User: A glutamate on one strand of the target has a cluster of nanobody side chains around it. The target is a FeoA-like domain protein from Pseudomonadota, a family associated with ferrous iron transport.

Target sequence: MPDPSSTTNLLKLQNGRSGRIASIEGGKQMVRRMLSLGLRVGTVINMLNHRGNSVVIQNKGTRVALGPGIAEKLLIEPLEN

Starting nanobody, numbered sequentially along the chain: QVQLQESGGGLVQAGGSLRLSCTYSGQTSSINAMGWFRQAPGKERETVATIFSRSGSTQYADAVKGRFTISRDNAKDTVYLEMNSLKPEDTAVYYCASYVSSVDADNIRNWGQGTQVTVSS

A model of the two together, with the target as the first chain:
């Protein structure tokens, strides 16, 4: 499994920072689930906040809450603000 | 699949330098990022550095910023980790990893076998 101390997964993206989804772990089912939330490889998101072990991100005008098990499976390329 | 082979580990004195290499082959056009990870005895594997294929941008763990540099040479199908100002705390098995575009969760990240780096005082 991914290293939980990584600066490259969604769980580790700092509040207020933007990132691009570079990879989605979890196979076809995870990819389809993310797509139903508007998230795919190439999508740019903003980290809004961390709530306990979960995160809230913004994808354009939509806010999405993701648990830590899902957030750690999204490889994020941090972008400059 | 992507096949990975690490090399360049060894014993080095504190303050010294070492360059690790990782050659990759197979379905390399699907690689979205390459990374170096390390695992010290009794500790969890941790990310050291990542390089993204799209932009060439890099990310580093705080413990290695300013001392380590990840780079990629696509002509040689090789990723490097230049390690400078090595400390005993850097002692670990270092692993190369690739992140790929895959429809199978078990294939998204590939690992090499690891290469031992030992930093003596």
């Amino acid at each position: 499994m991914p290293d939980p101390s990584s600066t490259t997964n969604l769980l580790k993206l700092q509040n207020g920072r933007s990132g691009r989804i570079a990879s989605i772990e979890g196979g076809k089912q995870m990819v389809r689930r993310m797509l139903s939330l508007g998230l795919r490889v190439g999508t740019v998101i903003n980290m809004l906040n961390h709530r306990g072990n979960s995160v809230v991100i913004q994808n354009k005008g939509t806010r999405v809450a993701l648990g830590p098990g899902i957030a750690e499976k999204l490889l994020i390329e941090p972008l400059e603000n | 699949q992507v096949q990975l082979q690490e090399s360049g580990g060894g014993l080095v004195q504190a303050g010294g330098s070492l360059r690790l290499s990782c050659t990759y082959s197979g379905q390399t056009s699907s690689i979205n990022a390459m990374g170096w990870f390390r695992q010290a005895p009794g500790k969890e594997r941790e990310t050291v550095a990542t390089i993204f294929s799209r932009s060439g941008s890099t990310q580093y763990a705080d413990a290695v910023k300013g001392r380590f540099t990840i780079s990629r040479d696509n002509a040689k199908d090789t990723v490097y980790l230049e390690m400078n100002s090595l400390k005993p705390e850097d002692t670990a098995v270092y692993y190369c990893a690739s992140y790929v575009s895959s429809v199978d969760a078990d294939n998204i990240r590939n690992w090499g076998q690891g290469t031992q780096v030992t930093v003596s005082s």

How do they meet?

Expert: All structures and outcomes here are computed predictions, not measurements. That glutamate is Glu77, and the binder's CDR2 reaches it with Arg54, Ser55 and Ser57. Nearby, binder Phe52 rests on the target's strands, while CDR3 runs along target residues Ile24 to Lys28.

User: What does F52W do to the binder?

Expert: It is predicted to be damaging. Phe52 lies against the target's Thr8, Ala22 and Leu75 through Pro78, and with tryptophan the binder has no reliable placement. The larger ring may not suit that surface.

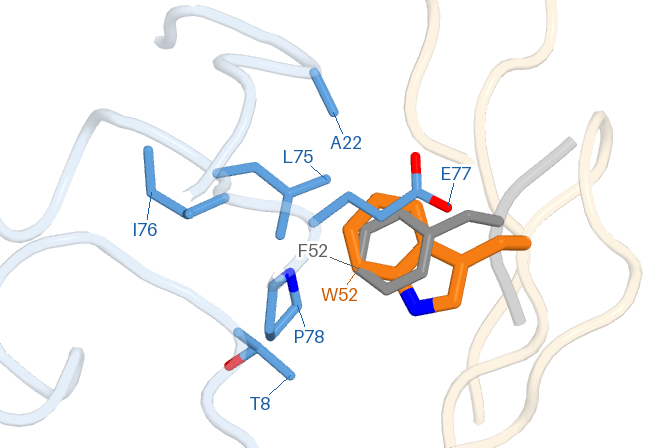
F52W near target Thr8, Ala22 and Leu75 to Pro78, with the old side chain gray, the new one orange and target residues blue. In every panel, a dashed line is a polar contact in that particular model; some don't hold up in repeat predictions, and the text doesn't count them.

User: And R109W, in CDR3?

Expert: The prediction is deleterious. Arg109 forms a salt bridge with target Glu25, which an uncharged tryptophan cannot do. That loss may be why the mutant's binding mode becomes uncertain.

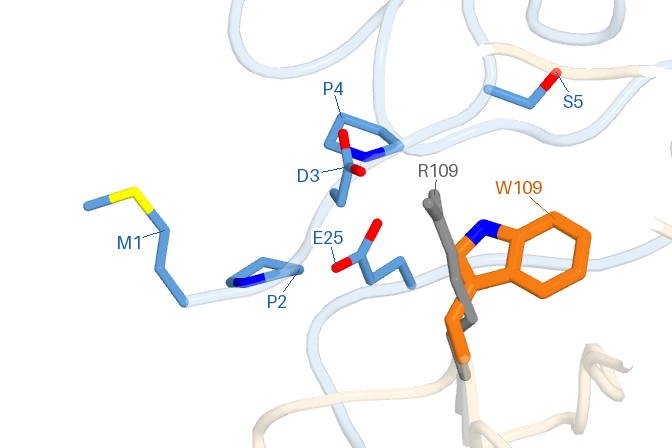
R109W with target Glu25 and the N-terminal Met1 to Ser5.

User: What about F52K+S55A?

Expert: Together they are predicted to be damaging, and no dependable complex emerges. Lysine puts a charge where the ring was, and alanine lacks the hydroxyl that bonds to target Glu77. Either could be responsible.

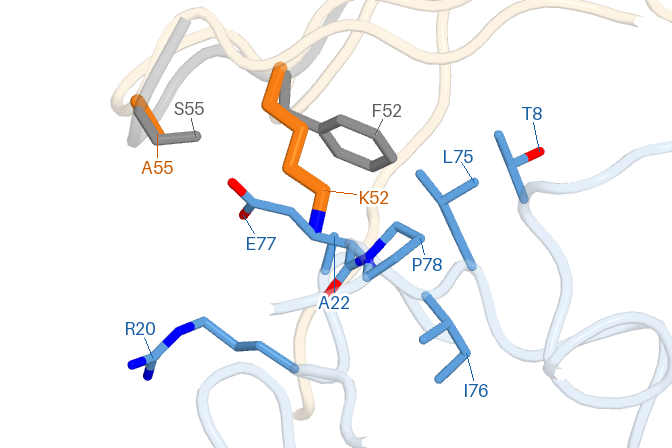
F52K+S55A laid onto the earlier pose, near target Ala22, Leu75 and Glu77.

User: How does S57T fare?

Expert: It is predicted to be neutral, so the starting design stays. Serine's hydrogen bond to target Glu77 gives way to a faint contact with Glu77 and Pro78, suggesting that this particular bond is dispensable.

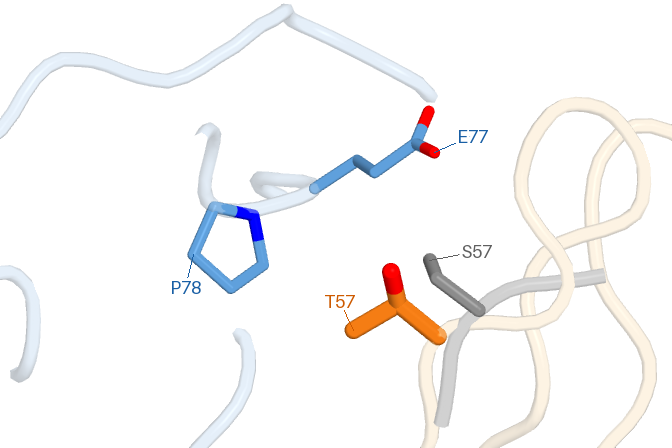
S57T beside target Glu77 and Pro78.

User: And D104S+R109Y?

Expert: This pair is predicted to be deleterious, leaving the docking unresolved. Asp104 only grazes target Gly27, whereas Arg109 pairs with Glu25. The lost salt bridge is the likelier cause, given R109W, though the two substitutions are not separated.

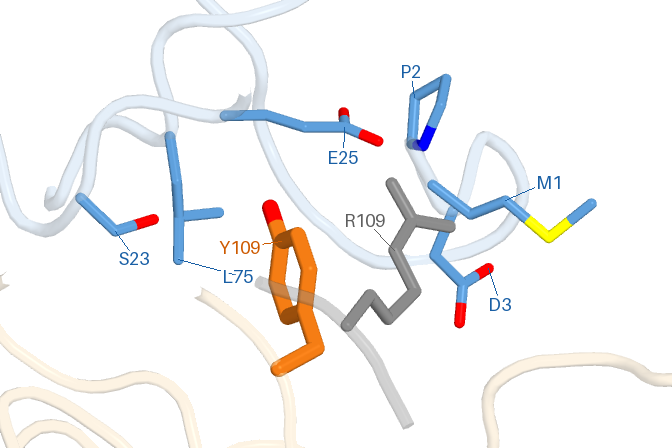
R109Y with target Ser23, Glu25 and Leu75.

User: What happens with I108L?

Expert: Leucine is predicted to be tolerated, without improving on the start. Ile108 sits against target Ile24 and Glu25, while Leu108 makes no consistent contact, so that packing seems to contribute little.

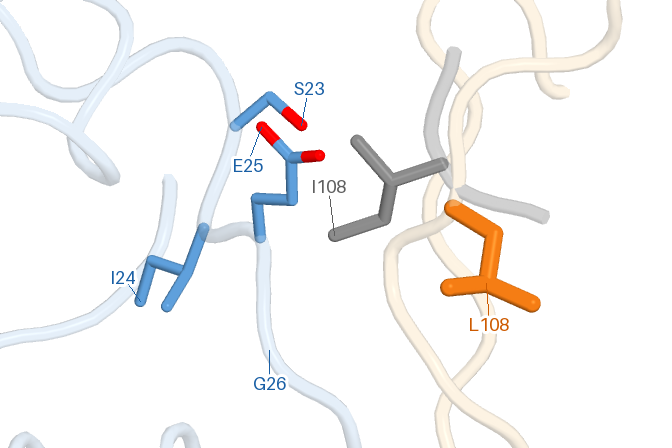
I108L alongside target Ser23 to Gly26.

User: What about F52E?

Expert: It is predicted to be damaging, and the binder finds no convincing position. A carboxylate is probably a poor match for the nonpolar Ala22 and Leu75 of the target, and Glu77 may repel it.

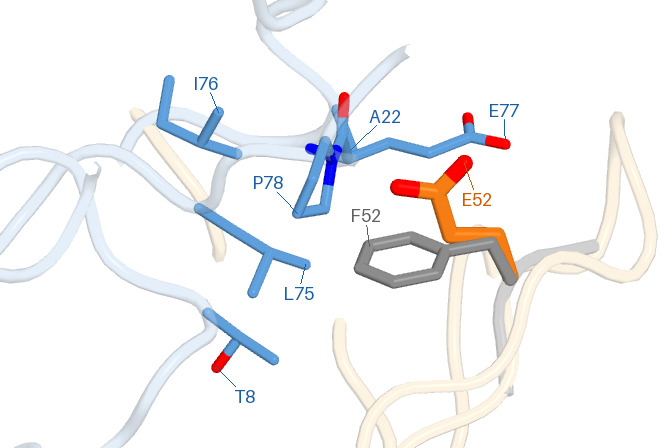
F52E laid onto the earlier pose, near target Ala22, Leu75 and Glu77.

User: And V103E+I108R?

Expert: This mutant is predicted to be beneficial and becomes the best design so far. Val103 had packing and a backbone hydrogen bond with target Lys28, whereas Glu103 just brushes Val31 and Arg40. Arg108 has no persistent partner, but binder Asn107 gains a hydrogen bond to the backbone of target Ile24. The benefit may come from CDR3 settling differently, and neither substitution can be credited alone.

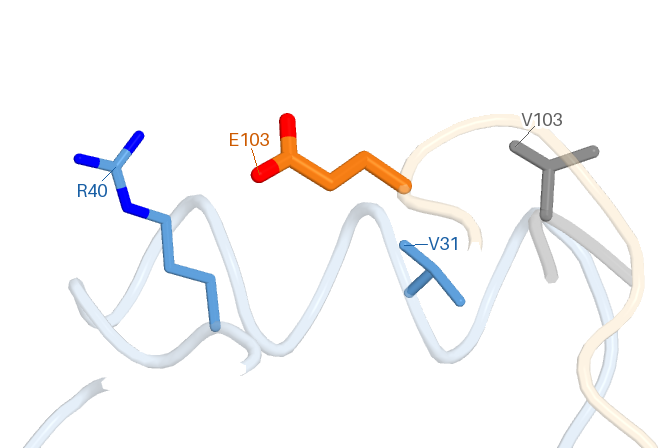
V103E near target Val31 and Arg40, with the old binder laid onto the new pose.

User: What does S55T do on that background?

Expert: The predicted effect is neutral, and it is not carried forward. Threonine keeps a hydroxyl and preserves the hydrogen bond to target Glu77.

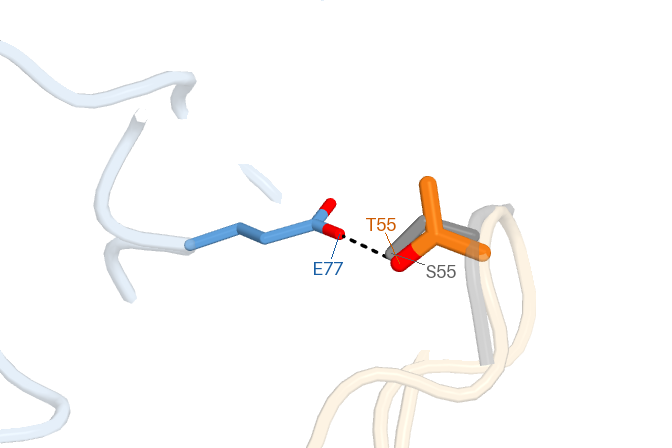
S55T beside target Glu77.

User: What about A33L+R109W?

Expert: The combination is predicted to be severely damaging, with no trustworthy arrangement of the chains. The salt bridge to target Glu25 is removed again. In CDR1, Ala33 lightly touches target Leu75, and leucine might crowd that spot, but its own effect is unknown.

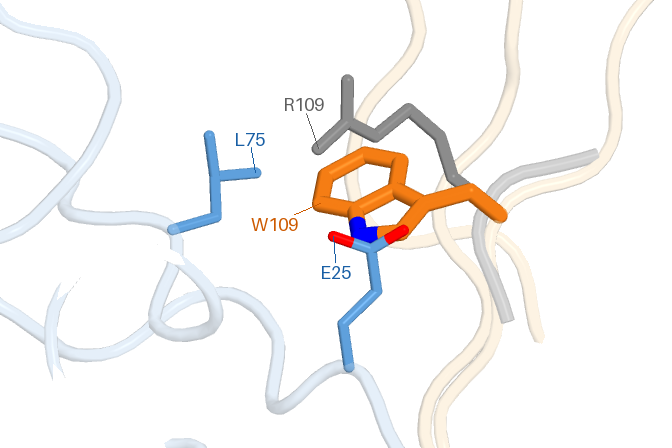
R109W laid onto the earlier pose, near target Glu25 and Leu75.

User: And R54N+S57Q?

Expert: They are predicted to be deleterious. Arg54 forms a salt bridge with target Glu77 and lies against Arg20 despite their like charges, while Asn54 holds no lasting contact. Gln57 hydrogen-bonds to the backbone of target Pro78 instead of Glu77. Since S57T is tolerated, losing the arginine is the more plausible cause, though unproven.

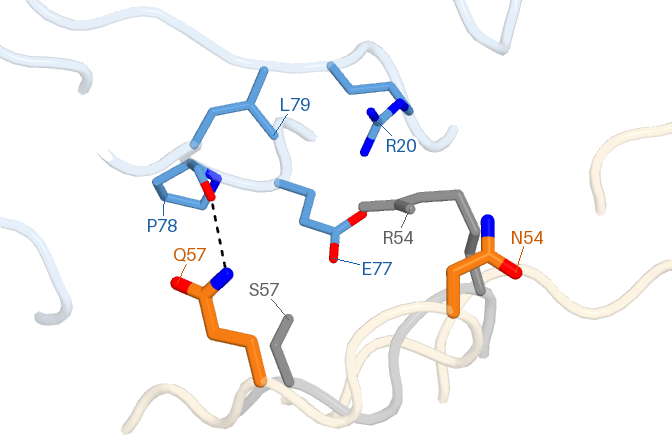
R54N+S57Q with target Arg20, Glu77 and Pro78.

User: How does D106Y fare?

Expert: Tyrosine here is predicted to be damaging. Asp106 skims target Gly26 and Gly27, and Tyr106 skims Val31 instead. Such faint contacts do not explain the result.

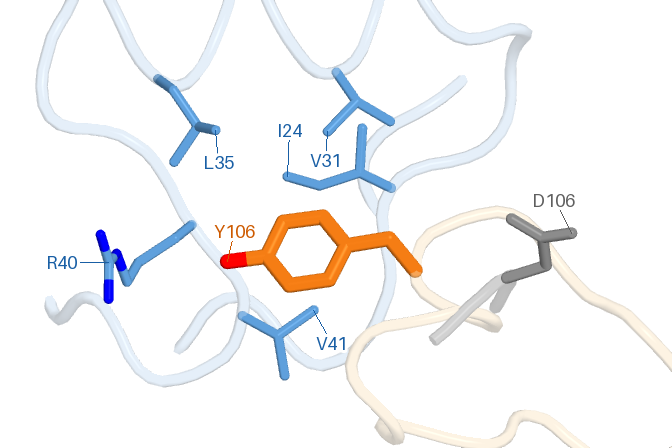
D106Y near target Ile24, Val31 and Val41, with the old binder laid onto the new pose.

User: And A105G?

Expert: It is predicted to be advantageous, and this mutant is now the best design so far. Ala105 has only a marginal contact with target Lys28, and Gly105 has similarly light ones with Gly26, Gly27 and Lys28. Glycine's backbone freedom may help CDR3 follow the target's loop, but the contacts alone do not show why.

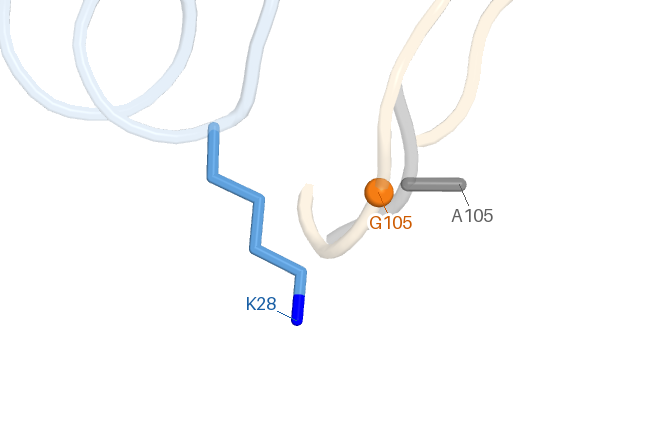
A105G beside target Lys28.

User: What about F52L+Y99R?

Expert: The pair is predicted to be strongly deleterious, and the model cannot place the binder with confidence. Phe52 and Tyr99 both rest on target Leu75, with Tyr99 also on Ser23. Removing both rings probably strips this patch of its cover, though the share of each is unclear.

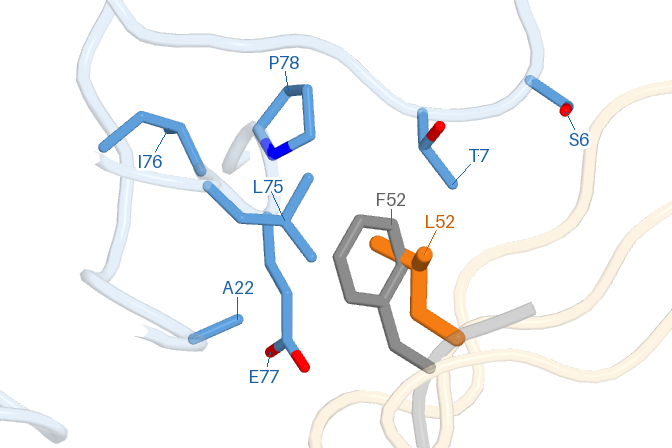
F52L with target Ala22 and Leu75 to Pro78.

User: What does S101Y do?

Expert: It is predicted to be beneficial and joins the best design so far. Ser101 contacts target Ser23, whereas tyrosine reaches Ile24, Val31 and Val41. Burying a ring against these hydrophobic residues is a likely source of the gain. Binder Asn107 also switches its hydrogen bond from the backbone of target Ile24 to that of Gly26.

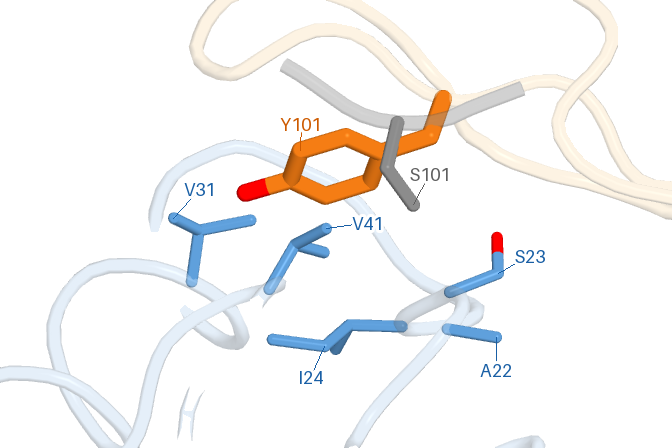
S101Y with target Ser23, Ile24, Val31 and Val41.

User: And F52W on this background?

Expert: Here it is predicted to be severely damaging. Tryptophan touches the same target residues as phenylalanine, Thr8, Ala22 and Leu75 through Glu77, but binder Asn107 loses its bond to the Gly26 backbone. The extra bulk may shift the binder enough to disturb CDR3.

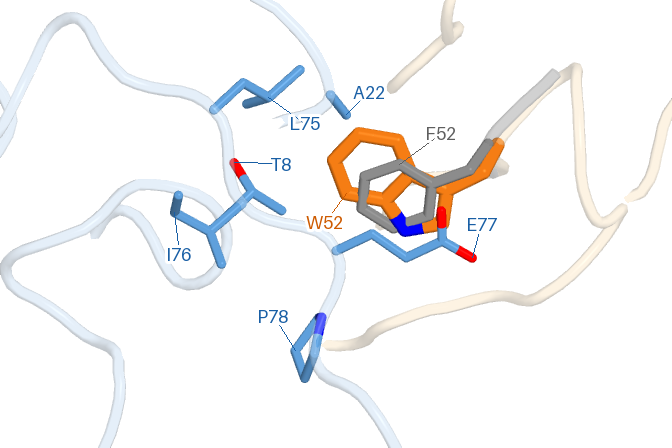
F52W near target Thr8, Ala22 and Leu75 to Pro78.

User: What about R54L+R108I?

Expert: This is predicted to be strongly deleterious, with no well-defined complex. Leucine cannot keep Arg54's salt bridge to target Glu77, while Arg108 makes only glancing contact with Glu25. Position 54 is the natural suspect, but restoring Ile108 also undoes half of an earlier gain.

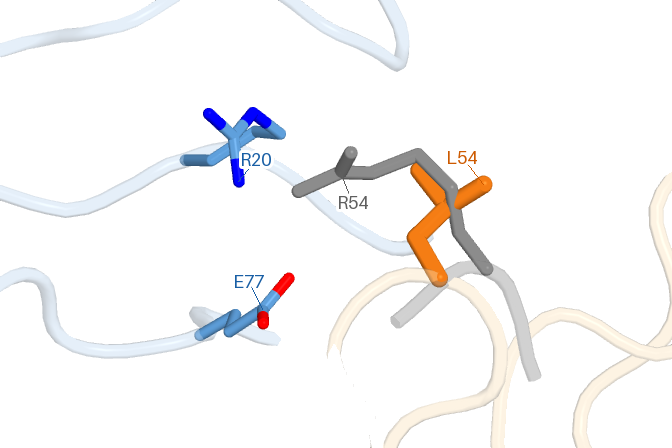
R54L with target Arg20 and Glu77.

User: Which design is best overall?

Expert: The one carrying S101Y+V103E+A105G+I108R, all in CDR3. It is predicted to be far better than the start, with a confidently modelled interface.

Its sequence is: QVQLQESGGGLVQAGGSLRLSCTYSGQTSSINAMGWFRQAPGKERETVATIFSRSGSTQYADAVKGRFTISRDNAKDTVYLEMNSLKPEDTAVYYCASYVYSEDGDNRRNWGQGTQVTVSS

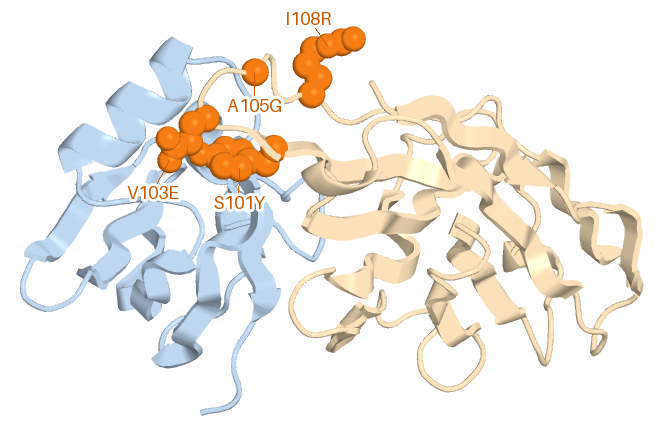
The final complex, with the target pale blue, the binder pale orange and side chains that differ from the start as orange spheres.

User: So what does this target want from a binder?

Expert: The predictions favor phenylalanine at binder position 52, over target Ala22 and Leu75 to Glu77, with Tyr99 also covering Leu75. They favor arginines at 54 and 109, facing target Glu77 and Glu25, and small hydroxyl side chains at 55 and 57, either serine or threonine. In CDR3 they favor tyrosine at 101 against the target's hydrophobic Ile24, Val31 and Val41, glycine at 105, and Glu103 with Arg108 as a pair, in a loop where Asn107 bonds to the target's backbone.

They disfavor a larger ring or a charge at 52, tyrosine at 106, and replacing Arg54 or Arg109 with uncharged residues, although the evidence for Arg54 comes only from double mutants.